Designing an antibody Fv against a NifU domain protein

The target is a bacterial NIF system FeS cluster assembly NifU C-terminal domain-containing protein: MTQAWDDLPPTREAVESWLDQIRPALVADGGNVELNVVDRDGTVRIALEGACTDCPTRLATLRPGIEEPLREALAGIPAVIAVDS

The starting binder is an antibody Fv: VH: QVHLVQSGSELKKPGASVKVSCKASGYTSIVNIMKWVRQAPGQGLEWMGWIDIVLDRPAYAQGFTGRFVFSLDTSVDTAFLEISSLKTEDTGIYYCATVAVNISGSLASFLSFFYVWGRGTLVTVSS VL: QSVLTQPPSASGTPGQSVNISCSGSSSNIGRGDVYWYQQLPGTAPKLLIYRNNKRQSGVPDRFSGSKSDTSASLAISGLRSEDEADYYCATFDSSLRSWLFGGGTKLTVL

The two are predicted to dock like this:
Amino acid sequence: MTQAWDDLPPTREAVESWLDQIRPALVADGGNVELNVVDRDGTVRIALEGACTDCPTRLATLRPGIEEPLREALAGIPAVIAVDS
Amino acid sequence: QVHLVQSGSELKKPGASVKVSCKASGYTSIVNIMKWVRQAPGQGLEWMGWIDIVLDRPAYAQGFTGRFVFSLDTSVDTAFLEISSLKTEDTGIYYCATVAVNISGSLASFLSFFYVWGRGTLVTVSS
Amino acid sequence: QSVLTQPPSASGTPGQSVNISCSGSSSNIGRGDVYWYQQLPGTAPKLLIYRNNKRQSGVPDRFSGSKSDTSASLAISGLRSEDEADYYCATFDSSLRSWLFGGGTKLTVL
């Protein structure tokens, strides 16, 4: 067995796995998150959604509350960019 | 709270192997990455690489792709660093470190996180 | 660039302010966040600053961080004798796909 060099910076699989761990709590709070893309340099692009269309304050609070921990929890993420869904 | 408990110091001869353990405890926190850091005596800190705990996938920094192996035993929440063919220059303190994430549920702060370091394992390689 | 550049030493007197610099490149400090660690003699590193300018819980507000372009700075105001330690900057380098530490700065409080 050779070492897995393709496991450098976060893969889509690693980011999705992390997001899945928070999704039950996020959905219970009326939100959702979708992984858009993980760029070649490790930049992660996510879309945050709310079930409540009248709750822009909730989404504005939720966005940094997910993006910051995601960046810190996984290796190799230089930036997390929120995209509109 | 997550705590990282590292195995005790090791005294080895050149050519031997050593396996350092790092046990994570923290039943409510999300921990995805374990990082390894080396510090030679009187020297600075040096990133060795990390292992994705969920995917069981190591990644090694340049210079650590040969004699160094990161592994896991998820049944006991423990990460390992193994160094083979030990050299005297491998003498140093080896730290594990991670970021633990909690789901807080507060409107202002849905998730919280904090950085956790083990206390280090001294490995001495001496003839 | 595999190493972030820090001055090897810095000094000040109690009550003074000092800055510790960290120079990098566009593939590390220019793209990523800067972290600062304090290492007291004989202890594990302790995170002071994460994401350029945010203090970890329990860190006094006399410690502050900043970043501009490809450089970062740790500022310590109101120096105390207990601040005598080694200080490391760290960041992720996207070209190397690896975390980097600076060489460290030994702070002496005279």
């Amino acid at each position: 067995m050779t070492q897995a060099w393709d496991d450098l910076p976060p893969t889509r699989e690693a980011v999705e796995s992390w997001l899945d761990q928070i999704r039950p709590a996020l959905v219970a709070d009326g939100g959702n998150v979708e992984l858009n893309v993980v760029d070649r340099d490790g930049t992660v692009r996510i879309a945050l959604e709310g079930a409540c269309t009248d709750c822009p304050t909730r989404l504005a609070t939720l966005r940094p509350g997910i993006e910051e921990p995601l960046r810190e929890a996984l290796a190799g993420i230089p930036a997390v960019i929120a995209v509109d869904s | 709270q997550v705590h990282l408990v590292q195995s005790g110091s090791e005294l080895k001869k050149p050519g031997a192997s050593v396996k350092v353990s790092c046990k994570a405890s923290g039943y409510t926190s999300i921990v995805n990455i374990m990082k390894w850091v080396r510090q030679a005596p009187g020297q600075g800190l040096e990133w060795m690489g990390w292992i994705d705990i969920v995917l069981d996938r190591p990644a090694y920094a340049q210079g650590f792709t040969g004699r160094f192996v990161f592994s896991l035993d998820t049944s006991v929440d423990t990460a390992f660093l193994e160094i083979s063919s030990l050299k005297t220059e491998d003498t140093g303190i080896y730290y594990c470190a991670t970021v633990a994430v909690n789901i807080s549920g507060s409107l202002a702060s849905f998730l919280s996180f904090f950085y956790v370091w083990g206390r280090g394992t001294l490995v001495t390689v001496s003839s | 660039q595999s190493v972030l550049t820090q001055p090897p030493s810095a000094s000040g007197t109690p009550g003074q302010s000092v800055n510790i610099s960290c120079s990098g490149s566009s593939s590390n400090i220019g793209r990523g966040d800067v972290y600062w660690y304090q290492q007291l003699p004989g202890t594990a590193p302790k995170l002071l600053i994460y994401r350029n300018n945010k203090r970890q819980s329990g860190v006094p507000d006399r410690f502050s961080g900043s970043k501009s372009d490809t450089s970062a700075s740790l500022a310590i105001s109101g120096l105390r004798s207990e601040d005598e330690a080694d200080y490391y900057c760290a960041t992720f380098d996207s070209s190397l796909r690896s975390w980097l530490f600076g060489g460290g700065t030994k702070l002496t409080v005279l």

Binder residues are marked HC for the heavy chain or LC for the light chain, and unmarked residues belong to the target. Numbering is sequential along each chain, without an antibody scheme.

The site is mostly helical. W18, I22, A25, L26, L62, I66 and P69 form a hydrophobic surface, met by HC I103, HC F110 and HC L111 of CDR-H3. Beside it, acidic E68 and E72 face HC F113 and LC R51, and R71 pairs with LC D33. A loop from L74 to P78 meets both chains.

Each mutant is built from the best design so far, called the parent, and compared with it. All structures and outcomes here are computed, and none is measured in an assay.

The first mutant, HC P58Y/F110Y/L111M with LC Y35F, is predicted to be a much worse binder. In the parent, HC F110 and HC L111 cover the hydrophobic surface, LC Y35 hydrogen bonds to E72, and HC P58 grazes A4. Phenylalanine lacks the hydroxyl for that bond, but the mutant cannot be placed reliably on the target, and no single edit can be blamed.

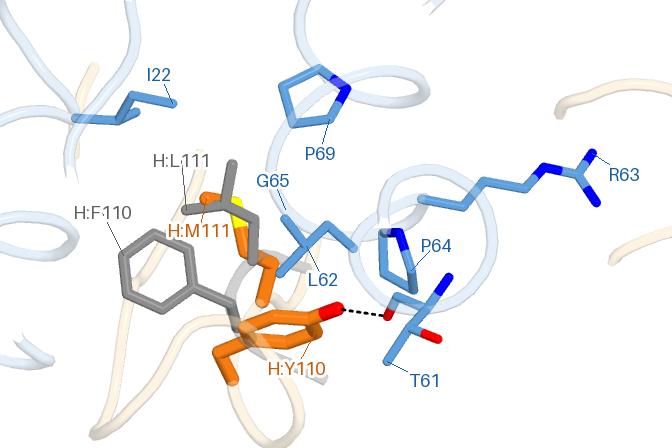
HC L111M/F110Y near I22, L62 and P69, with old side chains gray, new ones orange and target residues blue. Throughout, dashed lines are the polar contacts of just the one model drawn; the discussion ignores those that don't recur across predictions.

HC I33V, in CDR-H1, is expected to give a far poorer binder than the parent. Valine is one carbon smaller and still rests against L74, but HC N32 loses L74 and HC F110 loses L62. The shorter side chain may let the interface settle differently, though these contacts hardly explain so large an effect.

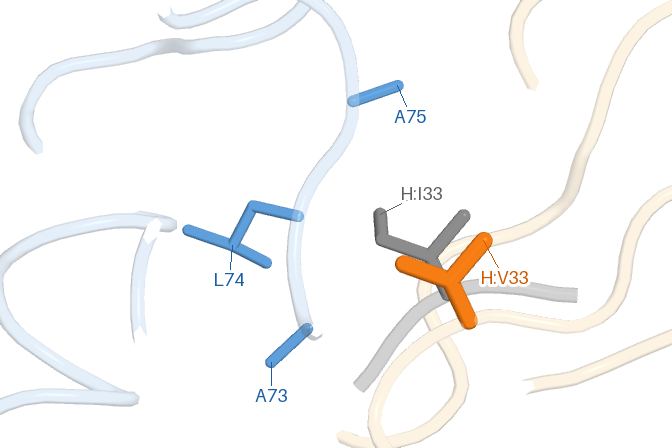
HC I33V beside A73, L74 and A75.

The HC F113R mutant is modelled to bind much less tightly. The parent's ring lies across E68, P69 and E72, while the mutant has no dependable bound structure. A positive charge looks attractive near glutamates, but their side chains also have nonpolar stems, and together with proline these probably suit a ring better.

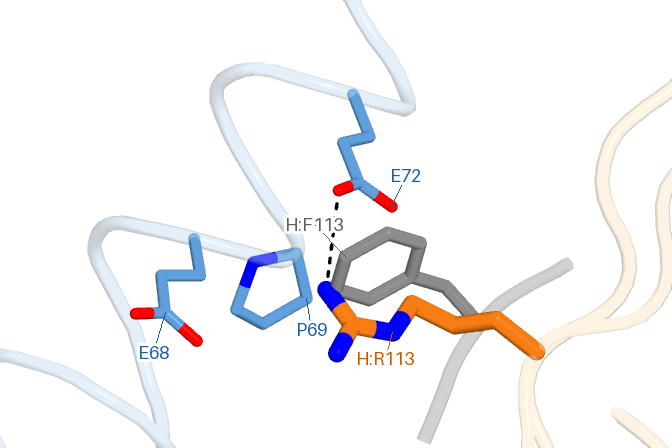
HC F113R beside E68, P69 and E72.

The predicted effect of HC F110Q on binding is a large reduction. Phenylalanine sits against A25, L26 and L62, and with glutamine the placement of the binder becomes uncertain. Those target side chains offer an amide no hydrogen bonds, so the edit probably gives up hydrophobic burial for little return.

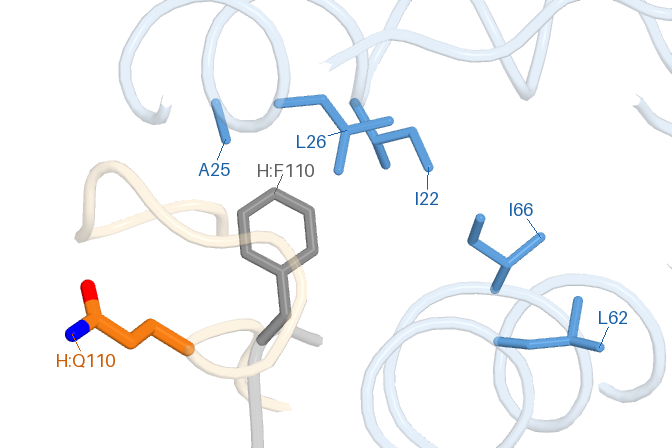
HC F110Q among I22, A25, L26, L62 and I66.

For LC R51K, computed binding is sharply down. Arginine in CDR-L2 forms salt bridges with E68 and E72, whereas lysine touches both but bridges only to E72. Elsewhere HC V99 loses E72 and A73, while HC L107 gains L26 and D29. Since the charge is unchanged, the likely difference is the ability of arginine's broad guanidinium group to span both acids.

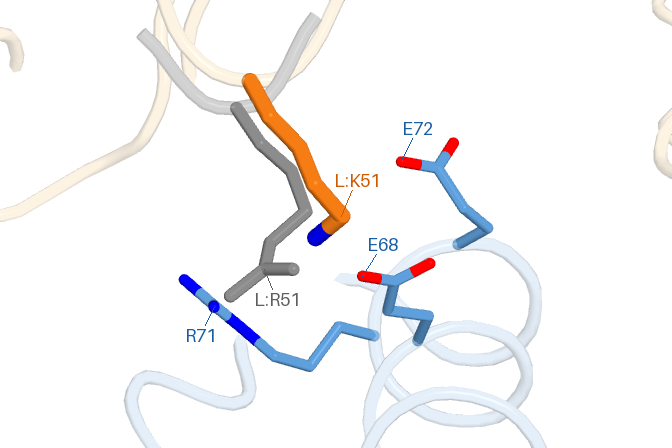
LC R51K beside E68, R71 and E72.

HC F113K is predicted to make a much worse binder. As with arginine, no trustworthy arrangement replaces the ring's packing on E68, P69 and E72. The shared result suggests that a flexible positive side chain cannot stand in for nonpolar bulk here.

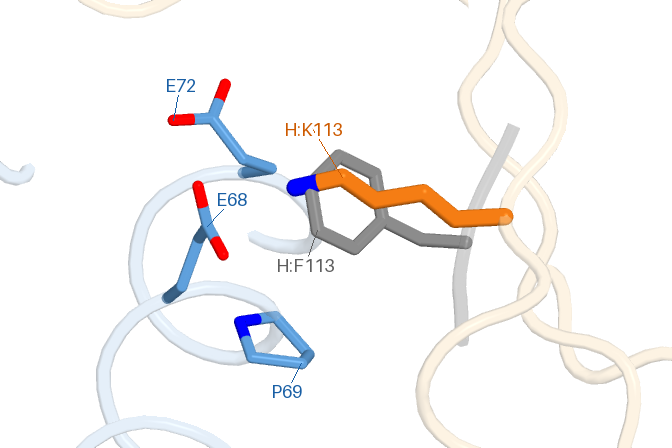
HC F113K, laid onto the parent's pose, beside E68, P69 and E72.

HC I33Q/V54K/A108E/F114E is expected to give a better binder than the parent. HC Q33 keeps the packing on L74 and adds a hydrogen bond to the backbone of A75, which isoleucine's side chain cannot make. HC K54 lies against Q21, which valine only brushed. HC E108 grazes T61 as alanine did, HC position 114 still has no lasting contact, and HC N32 loses L74. The new bond and longer reach are plausible causes, but neither is isolated. All four edits carry forward in the new parent.

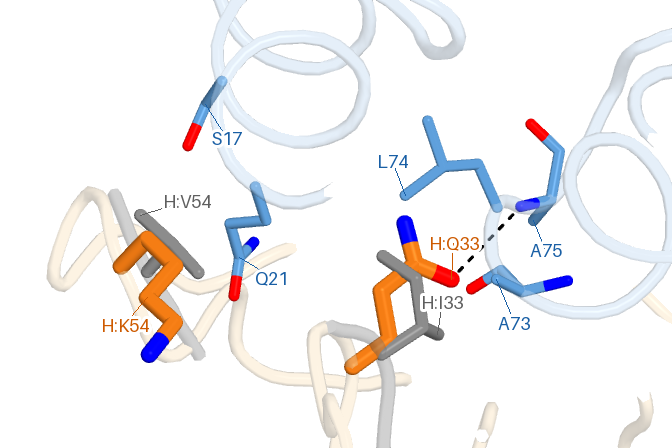
HC I33Q/V54K with S17, Q21, L74 and A75.

The mutant HC V101I/N102Q/E114F with LC F92W is modelled to bind less tightly. HC I101 adds W18 and A73 to its contact with P69, and LC W92 adds P9 to A75 and G76. HC positions 102 and 114 stay off the target. However, HC Q33 loses its bond to A75, and HC F110 leaves A25 and L26. The added bulk may displace more useful contacts.

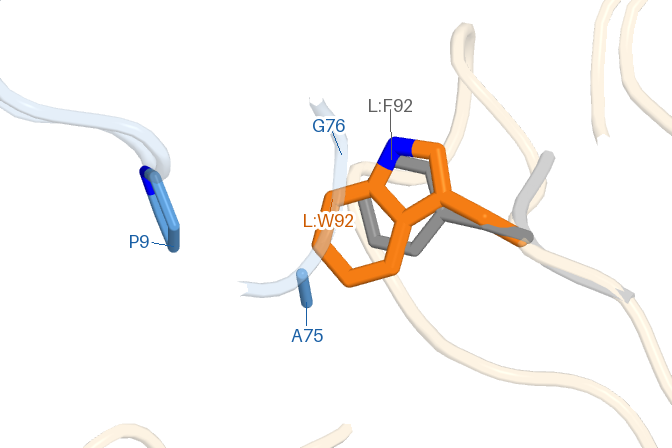
LC F92W beside P9, A75 and G76.

The predicted effect of HC I30V/F113I with LC Y35H/R51N is a reduction in binding. HC V30 still meets Q21, HC I113 keeps the ring's partners, and LC H35 retains a hydrogen bond to E72. LC N51, however, trades the salt bridges to E68 and E72 for a hydrogen bond to E68, and HC I103 loses A25. Lost charge pairing is a reasonable suspect, though the other smaller side chains may contribute.

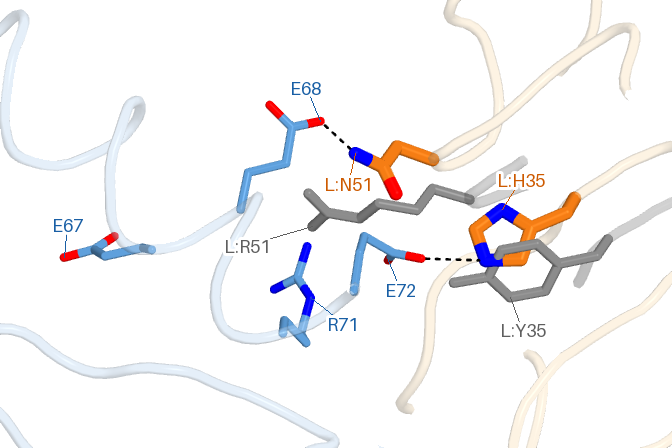
LC R51N/Y35H near E68, R71 and E72.

For HC N102Q alone, computed binding is flat, and the parent stays. Neither amide holds on to the target, so this edit probably did not drive the loss in the earlier group containing it. The salt bridge from LC R51 to E72 disappears without evident cost.

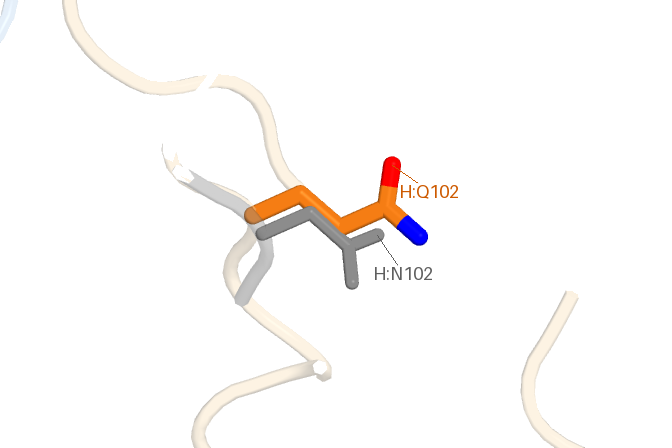
HC N102Q, with no target residue close enough to draw.

LC G32Y is predicted to make a better binder. Glycine in CDR-L1 has no lasting contact, while tyrosine lies against G76, I77 and P78 with no contacts lost elsewhere. The ring probably helps by covering available nonpolar surface on this loop. The edit is kept, and this mutant becomes the parent.

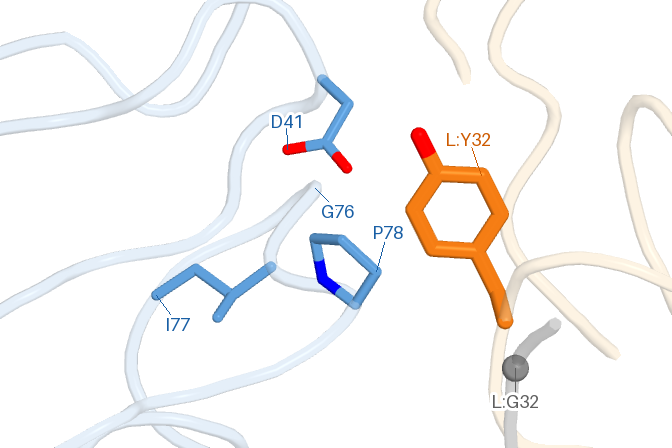
LC G32Y with D41, G76, I77 and P78.

HC Q33F/V99I/L107I with LC R31S is expected to give a far poorer binder. HC F33 meets A73, giving up L74 and the hydrogen bond to A75, while the other edited positions change their contacts little. The binder shifts, HC W50 loses P9 and A75, and HC L111 loses W18. A ring may be too bulky at HC position 33, although that edit is not tested alone.

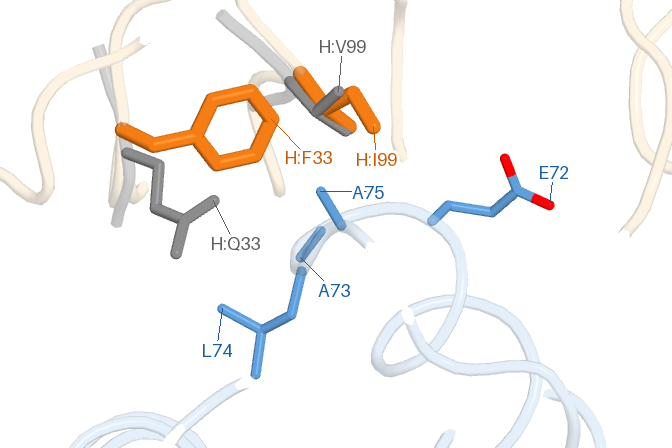
HC Q33F/V99I beside E72, A73, L74 and A75.

The HC L107W mutant is modelled to bind about as tightly as the parent and is not kept. Leucine skims R58 and T61, whereas tryptophan presses against D29, R58 and L62. More contact brings no clear benefit here, and the contacts themselves do not say why.

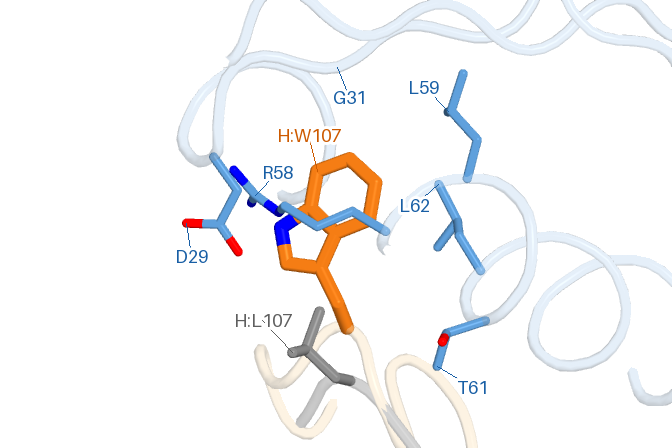
HC L107W near D29, R58, T61 and L62.

The predicted effect of HC I30R/I103D/F110Y/F113L is a large reduction in binding. The newly charged HC R30 and HC D103 let go of Q21 and A25, respectively. HC Y110 moves from A25, L26 and L62 to I22 and P69, HC L113 keeps only E72, and both HC N32 and HC L111 lose W18. Together the edits appear to spoil the fit to the hydrophobic surface.

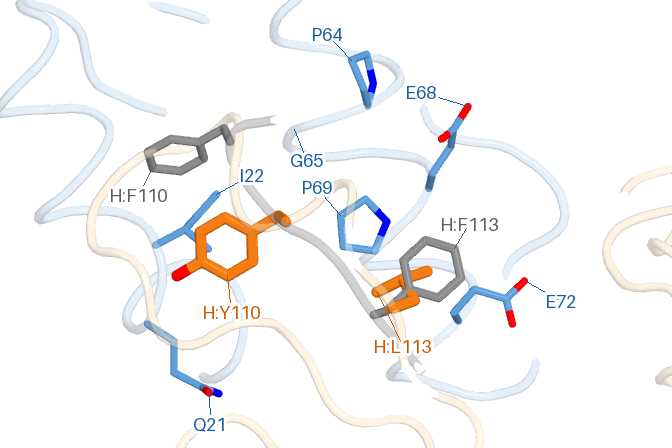
HC F110Y/F113L near I22, E68, P69 and E72, with the parent laid onto the new pose.

For HC F110Y alone, computed binding is down. Tyrosine loses A25, L26 and L62 and finds no stable partner. Along the same loop, HC V99 loses E72, HC I103 loses A25 and HC L111 loses W18, although LC R31 gains a salt bridge to D41. The added hydroxyl is probably hard to bury, which agrees with the result for glutamine.

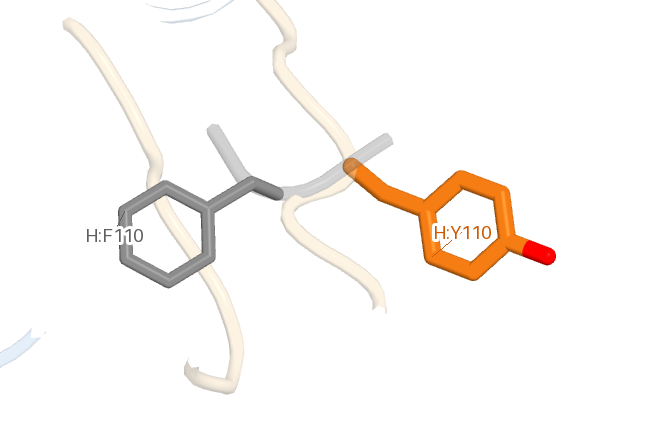
HC F110Y, with the parent laid onto the new pose and no target residue close enough to draw.

HC D52N is predicted to make a much worse binder. Aspartate in CDR-H2 only grazes A14, and asparagine grazes A14 and L74, so direct contacts do not explain the drop. HC Q33 loses its bond to A75 and HC L111 loses W18, which suggests that the aspartate helps position the binding loops.

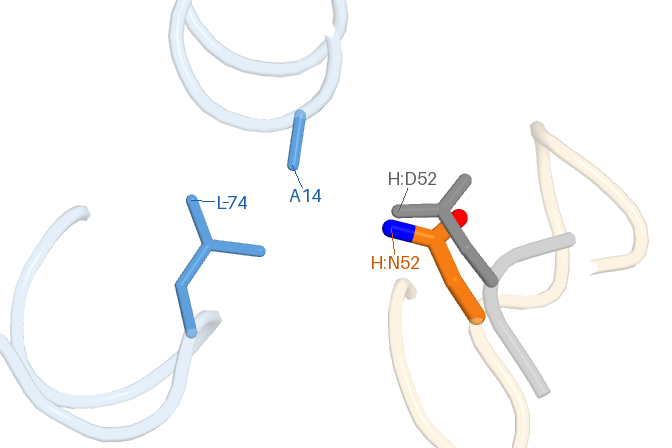
HC D52N near A14 and L74.

HC R57Y/S106R/F113W with LC R97K is expected to be on par with the parent, which is retained. HC Y57 gives up the salt bridge to E13, HC position 106 stays out of contact, and LC K97 adds P9 to L8. HC W113 covers E68, P69 and E72 as phenylalanine does. Another aromatic ring thus seems acceptable there, though gains and losses may cancel within the group.

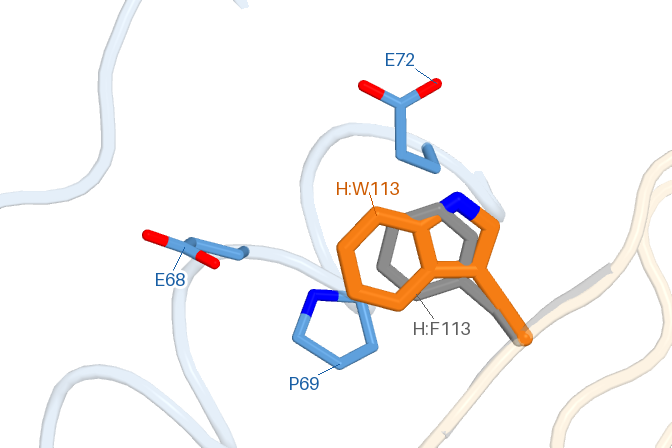
HC F113W beside E68, P69 and E72.

The mutant HC I30F/R57K/F110G with LC Y32N is modelled to bind less tightly. HC K57 preserves the salt bridge to E13, but HC F30 only brushes Q21, HC G110 has no side chain to cover A25, L26 and L62, and LC N32 scarcely reaches G76, I77 and P78. The binder also shifts. Removing the rings at HC 110 and LC 32 is the likeliest cause, given the single edits at those positions.

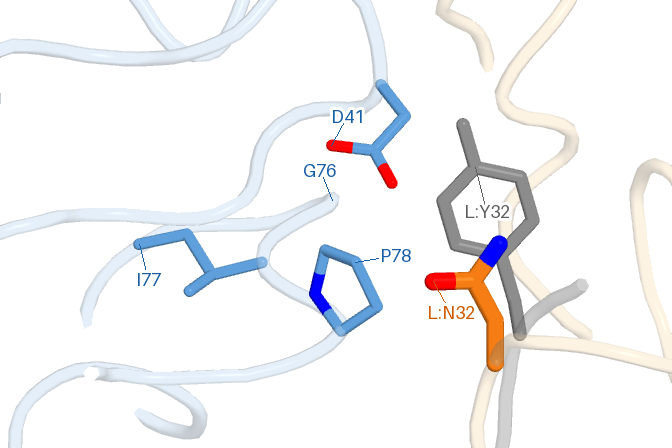
LC Y32N with D41, G76, I77 and P78.

The best design overall carries HC I33Q/V54K/A108E/F114E and LC G32Y. It is predicted to bind far better than the start, with a confidently modelled interface.

Its sequence is: VH: QVHLVQSGSELKKPGASVKVSCKASGYTSIVNQMKWVRQAPGQGLEWMGWIDIKLDRPAYAQGFTGRFVFSLDTSVDTAFLEISSLKTEDTGIYYCATVAVNISGSLESFLSFEYVWGRGTLVTVSS VL: QSVLTQPPSASGTPGQSVNISCSGSSSNIGRYDVYWYQQLPGTAPKLLIYRNNKRQSGVPDRFSGSKSDTSASLAISGLRSEDEADYYCATFDSSLRSWLFGGGTKLTVL

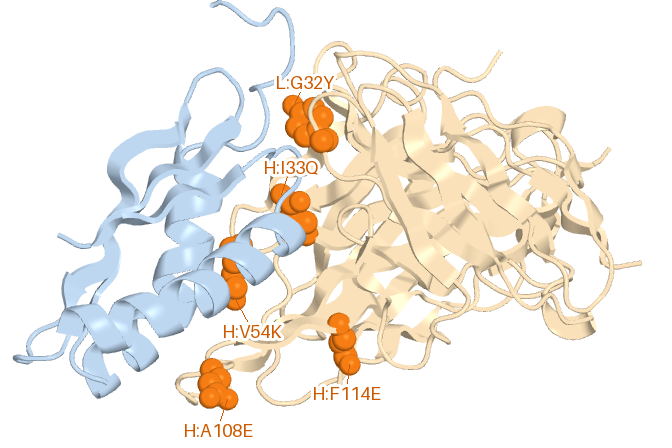
The final complex, with the target pale blue, the binder pale orange and side chains that differ from the start as orange spheres.

Against this target, the predictions favor a nonpolar CDR-H3 face over the helices. HC 110 does best as phenylalanine against A25, L26 and L62, next to HC L111 on W18, I22, I66 and P69. HC 113 suits an aromatic ring, phenylalanine or perhaps tryptophan, despite its acidic neighbours. The charges of E68 and E72 are better met by arginine at LC 51, accompanied by hydrogen bonds to E72 from LC Y35 and HC Y115.

Along the loop from L74 to P78, the predictions favor tyrosine at LC 32, the one gain traced to a single edit. They also support glutamine at HC 33 bonding to the backbone of A75, with the caution that it arrives alongside HC K54 and other edits. Aspartate is preferred at HC 52 even though it hardly meets the target. The changes to avoid are polar groups at HC 110, positive charge at HC 113, lysine at LC 51, valine and probably phenylalanine at HC 33, and added bulk that gains new contacts at the expense of established ones.